# Substitutions in a nanobody against RidA

The target is the bacterial enamine deaminase RidA: MPKQFIRKFDASTYKHGARGIYSMAIRTRGDYVFLRGQTGFDLDGNFVGKGDPGAQAEQASRNIKQLMEEAGGSIKDVCKLTVYVTDVSYRPAVYRMIEKHFEGVHHCSTGVVVQGLALPELMVEIDAFAVIDR

The starting binder is a nanobody: QVQLVESGGGLVQAGGSLRLSCAASGISLSGLILAWYRQDPGKQRALVARISNKRNTSYDDSVKGRFTISRDNAKNTVHLQMNSLKPEDTAVYYCNALNLDEYVAYWGQGTQVTVSS

Here is the predicted structure of the unmutated complex.
Amino acid sequence: MPKQFIRKFDASTYKHGARGIYSMAIRTRGDYVFLRGQTGFDLDGNFVGKGDPGAQAEQASRNIKQLMEEAGGSIKDVCKLTVYVTDVSYRPAVYRMIEKHFEGVHHCSTGVVVQGLALPELMVEIDAFAVIDR
Amino acid sequence: QVQLVESGGGLVQAGGSLRLSCAASGISLSGLILAWYRQDPGKQRALVARISNKRNTSYDDSVKGRFTISRDNAKNTVHLQMNSLKPEDTAVYYCNALNLDEYVAYWGQGTQVTVSS
């Protein structure tokens, strides 16, 4: 079943710096893919983006893309992101990278500021949920 | 009961050397990402050196060329060789092990390094 985007956003509708890359809800069915939270650690254990929340968000997004491809889908199958940052000031750089890497996905999103992540240098963690259409 | 225990800290004169050791029990360090962090009073712990599970190393710019991280799987230990020590290297140093698959981090209790001028 193709995704049904409910209250799909575009750039003309939203002015919150995210340029309308979201939807308020997605109704779909298919193969469920649950991704573990992704960070500035690449899938080989190398840390990318020390002191740079944008670079950490970019690496996390690349991890999500790679894991979706390994699961038999693509980044377009992502339905929901939950974005954790350790400081509110990191959000502009982080969401700029999400906009770049998730262009046209129109996923649902939740953003939160947390006290910390698994290591002190981690500034961003991105949790993802996807459904692959069969 | 995973335990990481640091040793080898102490007082040393500027220009001197120390070798920090961290011994693990209750867990194998093989396959884990290992690191040394430092903490200054009132500050967050900061990365000093890391050795990945694929043996890539990285260092804070302030210690490059002076410090070397290494691991010894046979002894289940990680080490930090600290050469050409400076007074600004004075801090509490913590051993850290990360299981990247579970995002579970283990910390030692810390060891004091004091470098006198």

The site consists mostly of target loops, around R36–K50 and A118–L122, plus E125 on a strand. Numbering is sequential along each chain, with no antibody scheme. Structures and binding outcomes alike are computed, and none is measured. Each design modifies the reference, meaning the best design so far, and is compared with it.

## Design 1: L98F

Is the binder predicted to bind worse after L98F?

Result: No, far better. In CDR3, L98 packs against target F41 and L119. Phenylalanine keeps these and reaches target A118, so its ring probably fills this hydrophobic patch more fully. This becomes the reference.

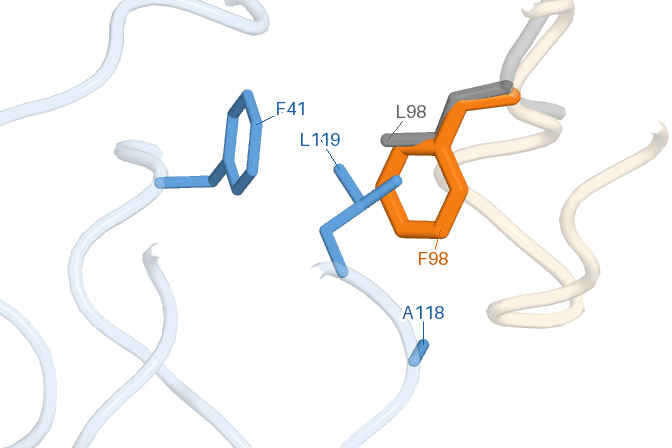
L98F beside target F41, A118 and L119, with the old side chain gray, the new orange and target residues blue. The close-ups each come from a single predicted structure, whose polar contacts are dashed; some don't hold up in repeat predictions, and the text doesn't count them.

## Design 2: E102S, Y103N

What are E102S and Y103N likely to do to binding?

Result: Likely next to nothing. In CDR3, position 102 makes no lasting contact either way. Y103 lies against target R36, T39 and A118, hydrogen-bonding to T39. Asparagine stays against R36 and hydrogen-bonds to it and target E125, perhaps an even trade. The reference stands.

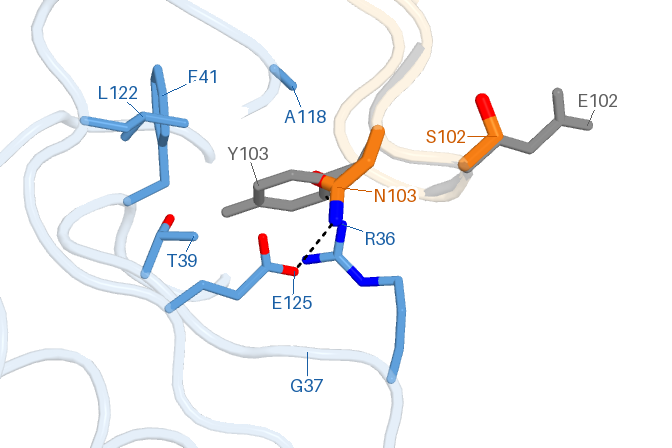
Y103N and E102S with target R36, T39, A118 and E125.

## Design 3: R50Y

Is the R50Y variant predicted to be a stronger binder?

Result: No, a weaker one. In CDR2, R50 rests on target F41 and forms a salt bridge with target E121. Tyrosine instead lies against target F47 and hydrogen-bonds to its backbone, while binder framework residue L47 gains contact with target K50 and E121. These gains apparently fall short of replacing arginine's contacts here. The reference stands.

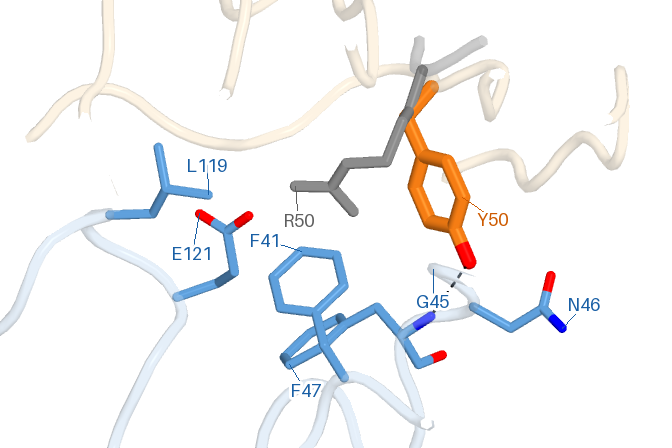
R50Y with target F41, F47 and E121.

## Design 4: R50Y, N96S, E102S, Y103M

Do R50Y, N96S, E102S and Y103M improve predicted affinity?

Result: Yes, it improves. Y50 again trades target F41 and E121 for F47, and binder L47 meets target E121. In CDR3, S96 loses a glancing contact with target L119, and S102 stays clear. M103 gives up target T39 but lies against R36 and A118, plausibly suiting their nonpolar portions.

Since R50Y alone is unfavorable, the CDR3 substitutions together seem to compensate, though none can be singled out. All four carry forward.

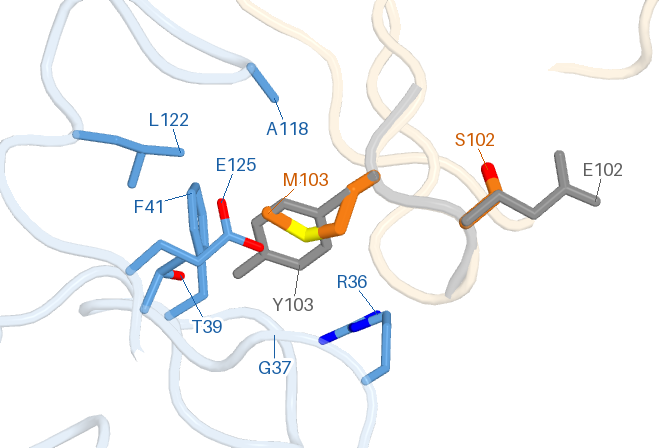
Y103M and E102S with target R36, T39 and A118.

## Design 5: S28D, S52N

Is the S28D, S52N variant expected to retain less affinity than the reference?

Result: No, it holds more. In CDR2, S52 only grazes target G45. The longer asparagine settles against G45 and hydrogen-bonds to its backbone and to target N46. Position 28, in CDR1, has no stable contact either way, making N52 the likelier contributor, though it is not tested alone. Both carry forward.

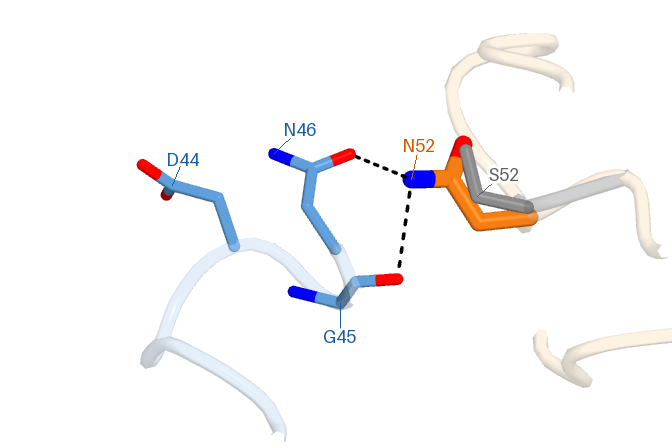
S52N beside target D44, G45 and N46.

## Design 6: N52R, D101W

Is predicted binding worse after N52R and D101W?

Result: Yes, far worse. No reliable complex emerges, so the new contacts are unknown. Arginine may be too long for N52's place beside target G45 and N46. Tryptophan also adds bulk in CDR3, where D101's backbone hydrogen-bonds to target R36. The reference stands.

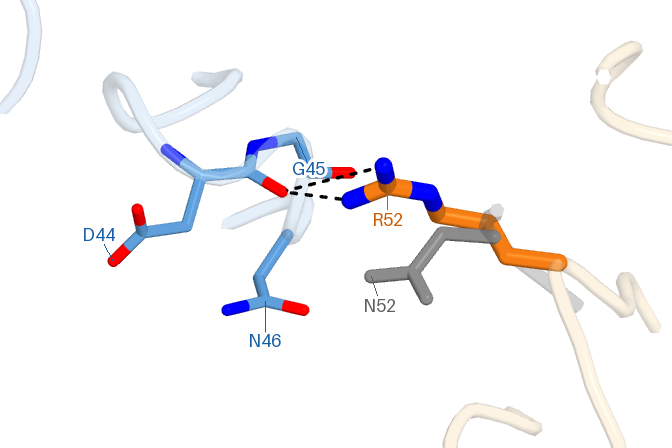
N52R with target D44, G45 and N46.

## Design 7: L100E

What is L100E likely to do to binding?

Result: Likely diminish it. Both residues at this CDR3 position lie against target F41 and hydrogen-bond through the backbone to target R36. Binder N52 even gains a bond to target D44's backbone, so the contacts do not explain the drop. A carboxylate may be poorly suited to an aromatic ring in an acidic loop. The reference stands.

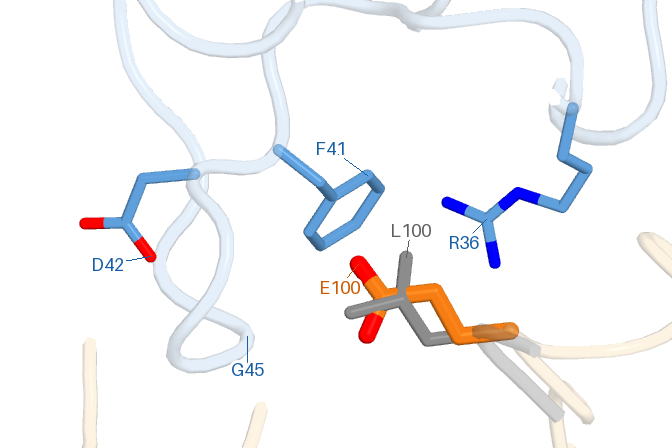
L100E with target R36, F41, D42 and G45.

## Design 8: K54Q

Is the K54Q variant a stronger binder in the prediction?

Result: No, it binds about as well. In CDR2, K54's salt bridge to target D44 gives way to a faint contact, and binder N52 stops packing against target G45. The bridge seems to add little, perhaps because water competes for the charges. The reference stands.

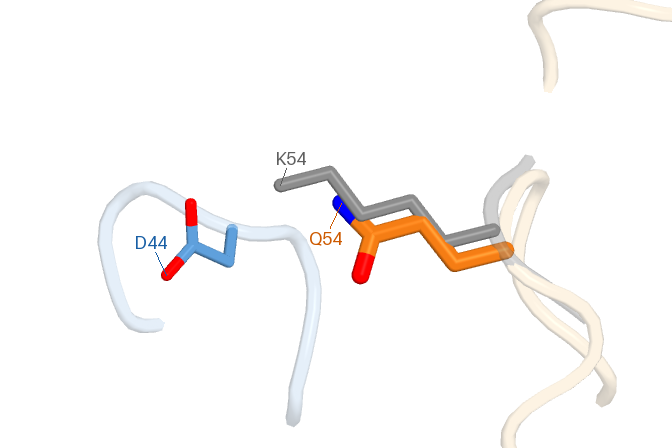
K54Q beside target D44.

## Design 9: L32Y, Y50R, F98L, M103L

Does computed affinity improve with L32Y, Y50R, F98L and M103L?

Result: No, it drops. Position 32, in CDR1, stays off the interface. R50 regains target F41 and E121 but leaves F47, while L98 and L103 both lose target A118. Binder L100 gains target G45, but N52 loses its bond there, and binder L47 leaves target K50 and E121. Reversing L98F plausibly contributes, given design 1. The reference stands.

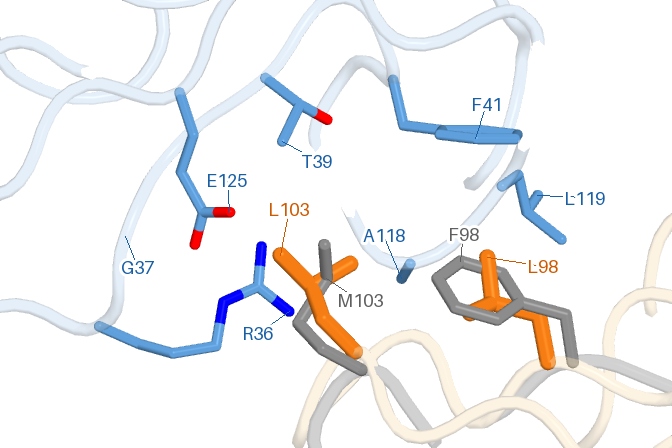
M103L and F98L with target R36, F41, A118 and L119.

## Design 10: I33K, Y50W, N52D, N56Y

Is the I33K, Y50W, N52D, N56Y variant predicted to retain less affinity?

Result: Yes, far less. In CDR1, I33 touches target F41 and G45, whereas lysine keeps only F41. In CDR2, W50, D52 and Y56 all disengage, giving up the hydrogen bonds to target G45, N46 and F47. Binder L47 loses target E121, and K54 loses target D44. CDR2's broad loss of contact probably explains the decline. The reference stands.

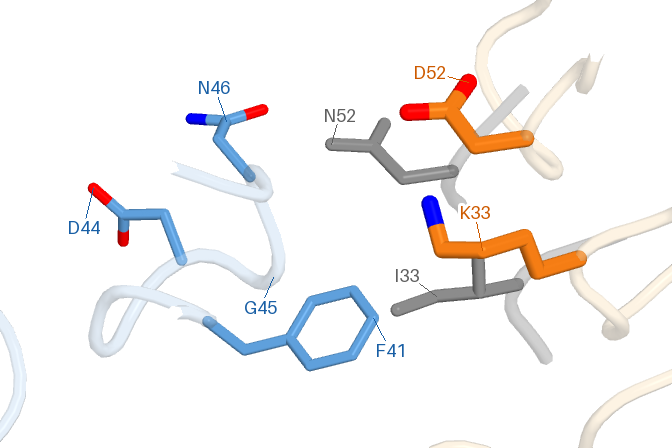
I33K and N52D with target F41, D44, G45 and N46.

## Design 11: Y50W, K54A, N56L, D101S

Is modelled binding worse after Y50W, K54A, N56L and D101S?

Result: Yes, far worse. W50 lies against target N46 and F47 without tyrosine's hydrogen bond. A54 loses target D44, and L56 cannot hydrogen-bond to target N46 as asparagine does. S101 preserves the backbone bond to target R36, but binder N52 leaves target G45. Given design 8, the lost hydrogen bonds probably matter more than the salt bridge. The reference stands.

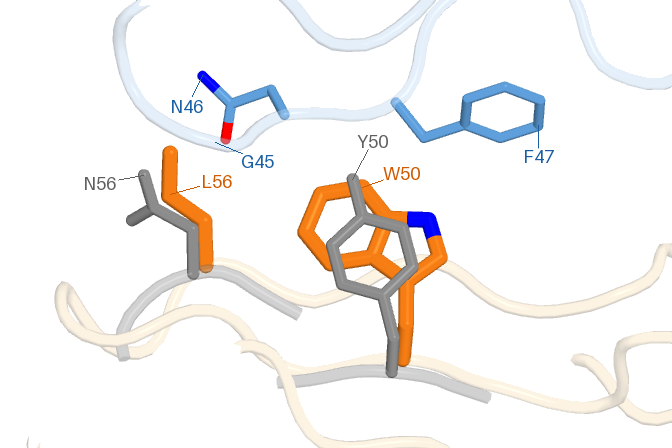
Y50W and N56L with target G45, N46 and F47.

## Design 12: I33S, L100F

What are I33S and L100F likely to do to binding?

Result: Likely diminish it greatly. The small, polar S33 loses target F41 and G45. F100 retains target R36 and F41 and extends to G45, which binder N52 leaves. Lost hydrophobic cover, crowding by the ring, or both could be responsible. The reference stands.

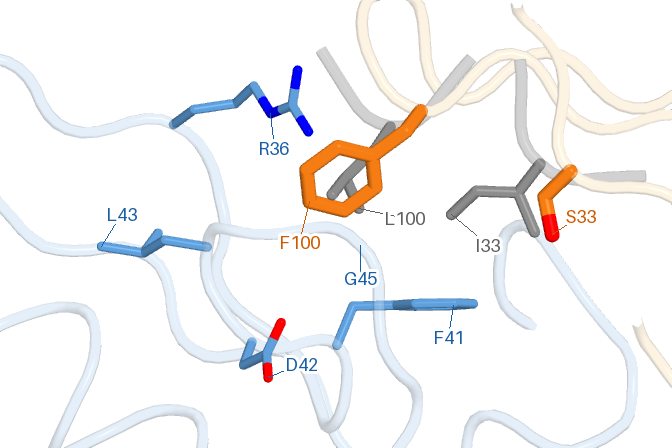
L100F and I33S with target R36, F41 and G45.

## Design 13: I33M, F98W, L100H, D101Y

Is the I33M, F98W, L100H, D101Y variant expected to bind more strongly?

Result: No, far more weakly. M33 keeps target G45 but loses F41, and W98 keeps target F41 and L119 but loses A118. H100 trades target F41 for G45 and a hydrogen bond to D42's backbone. Backbone bonds from positions 100 and 101 to target R36 survive, but binder N52 again leaves G45. Shape seems to matter more than bulk around F41. The reference stands.

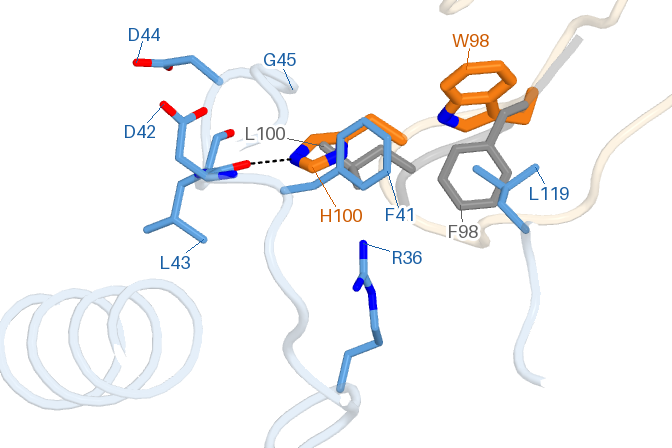
L100H and F98W with target F41, D42, G45 and L119.

## Design 14: Y50V, N52L

Do Y50V and N52L improve predicted affinity?

Result: No, it drops steeply, and the complex cannot be modelled with confidence. Neither aliphatic side chain can supply the hydrogen bonds that Y50 and N52 make to target G45, N46 and F47, a plausible cause. The reference stands.

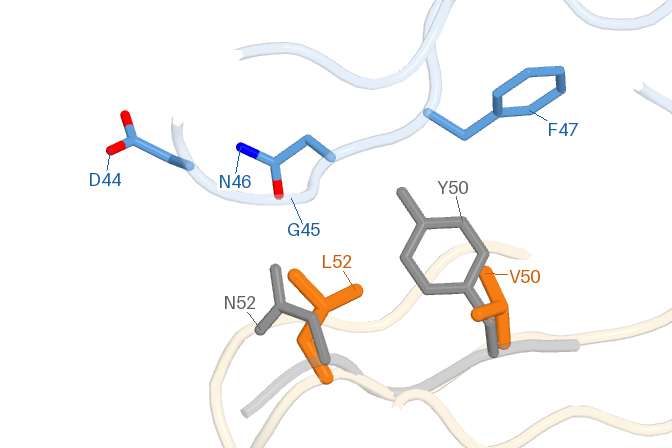
N52L and Y50V with target G45, N46 and F47.

## Design 15: I33D, N52D, F98Y, A105S

Does the I33D, N52D, F98Y, A105S variant retain less predicted affinity?

Result: Yes, far less, and its placement is too uncertain to assign contacts. The aspartates replace residues lying against target F41 and G45, near acidic D42 and D44. Y98 and S105, in CDR3, add hydroxyls where the reference meets nonpolar target A118 and L119. Any of these could contribute. The reference stands.

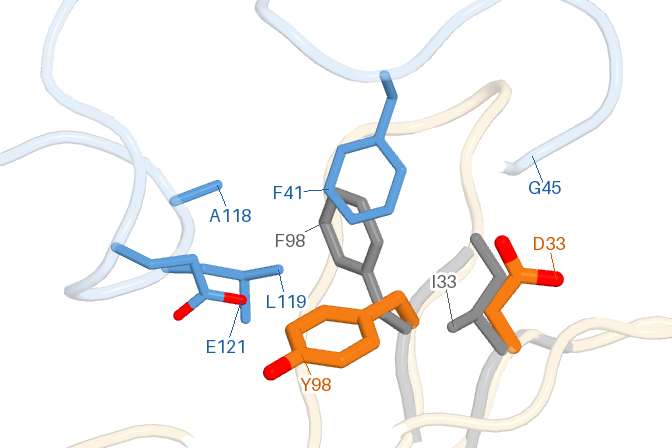
F98Y and I33D, laid onto the earlier design's pose, with target F41, G45, A118 and L119.

## The final design

Design 5 is the best overall, with a confidently modelled interface and far better predicted binding than the start. It carries S28D, R50Y, S52N, N96S, L98F, E102S and Y103M.

Final sequence: QVQLVESGGGLVQAGGSLRLSCAASGIDLSGLILAWYRQDPGKQRALVAYINNKRNTSYDDSVKGRFTISRDNAKNTVHLQMNSLKPEDTAVYYCSAFNLDSMVAYWGQGTQVTVSS

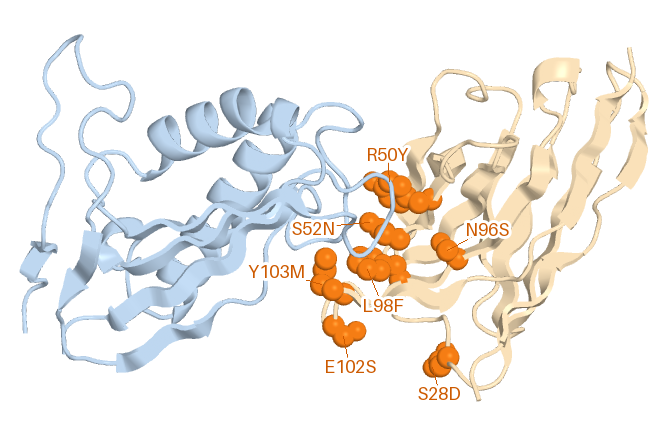
The final complex, with the target pale blue, the binder pale orange and side chains that differ from the start as orange spheres.

## What this target wants

The predictions favor hydrophobic cover of target F41, A118 and L119. Phenylalanine at binder position 98 has the clearest support, flanked by aliphatic I33 and L100, with M103 against target R36 and A118.

Along target G45–F47, they favor hydrogen-bonding side chains: binder N52, N56 and Y50, the last only alongside the CDR3 substitutions of design 4. Target R36 is held through the binder's backbone at 100 and 101, while K54's salt bridge appears dispensable. Framework residues Y37, Q44, L47, D60 and W107 meet target K50 and L119–E121, but are never varied.

The predictions disfavor glutamate at binder position 100. With less certainty, because these substitutions come in groups, they also disfavor replacing I33, enlarging F98 or L100, and removing CDR2's hydrogen bonds.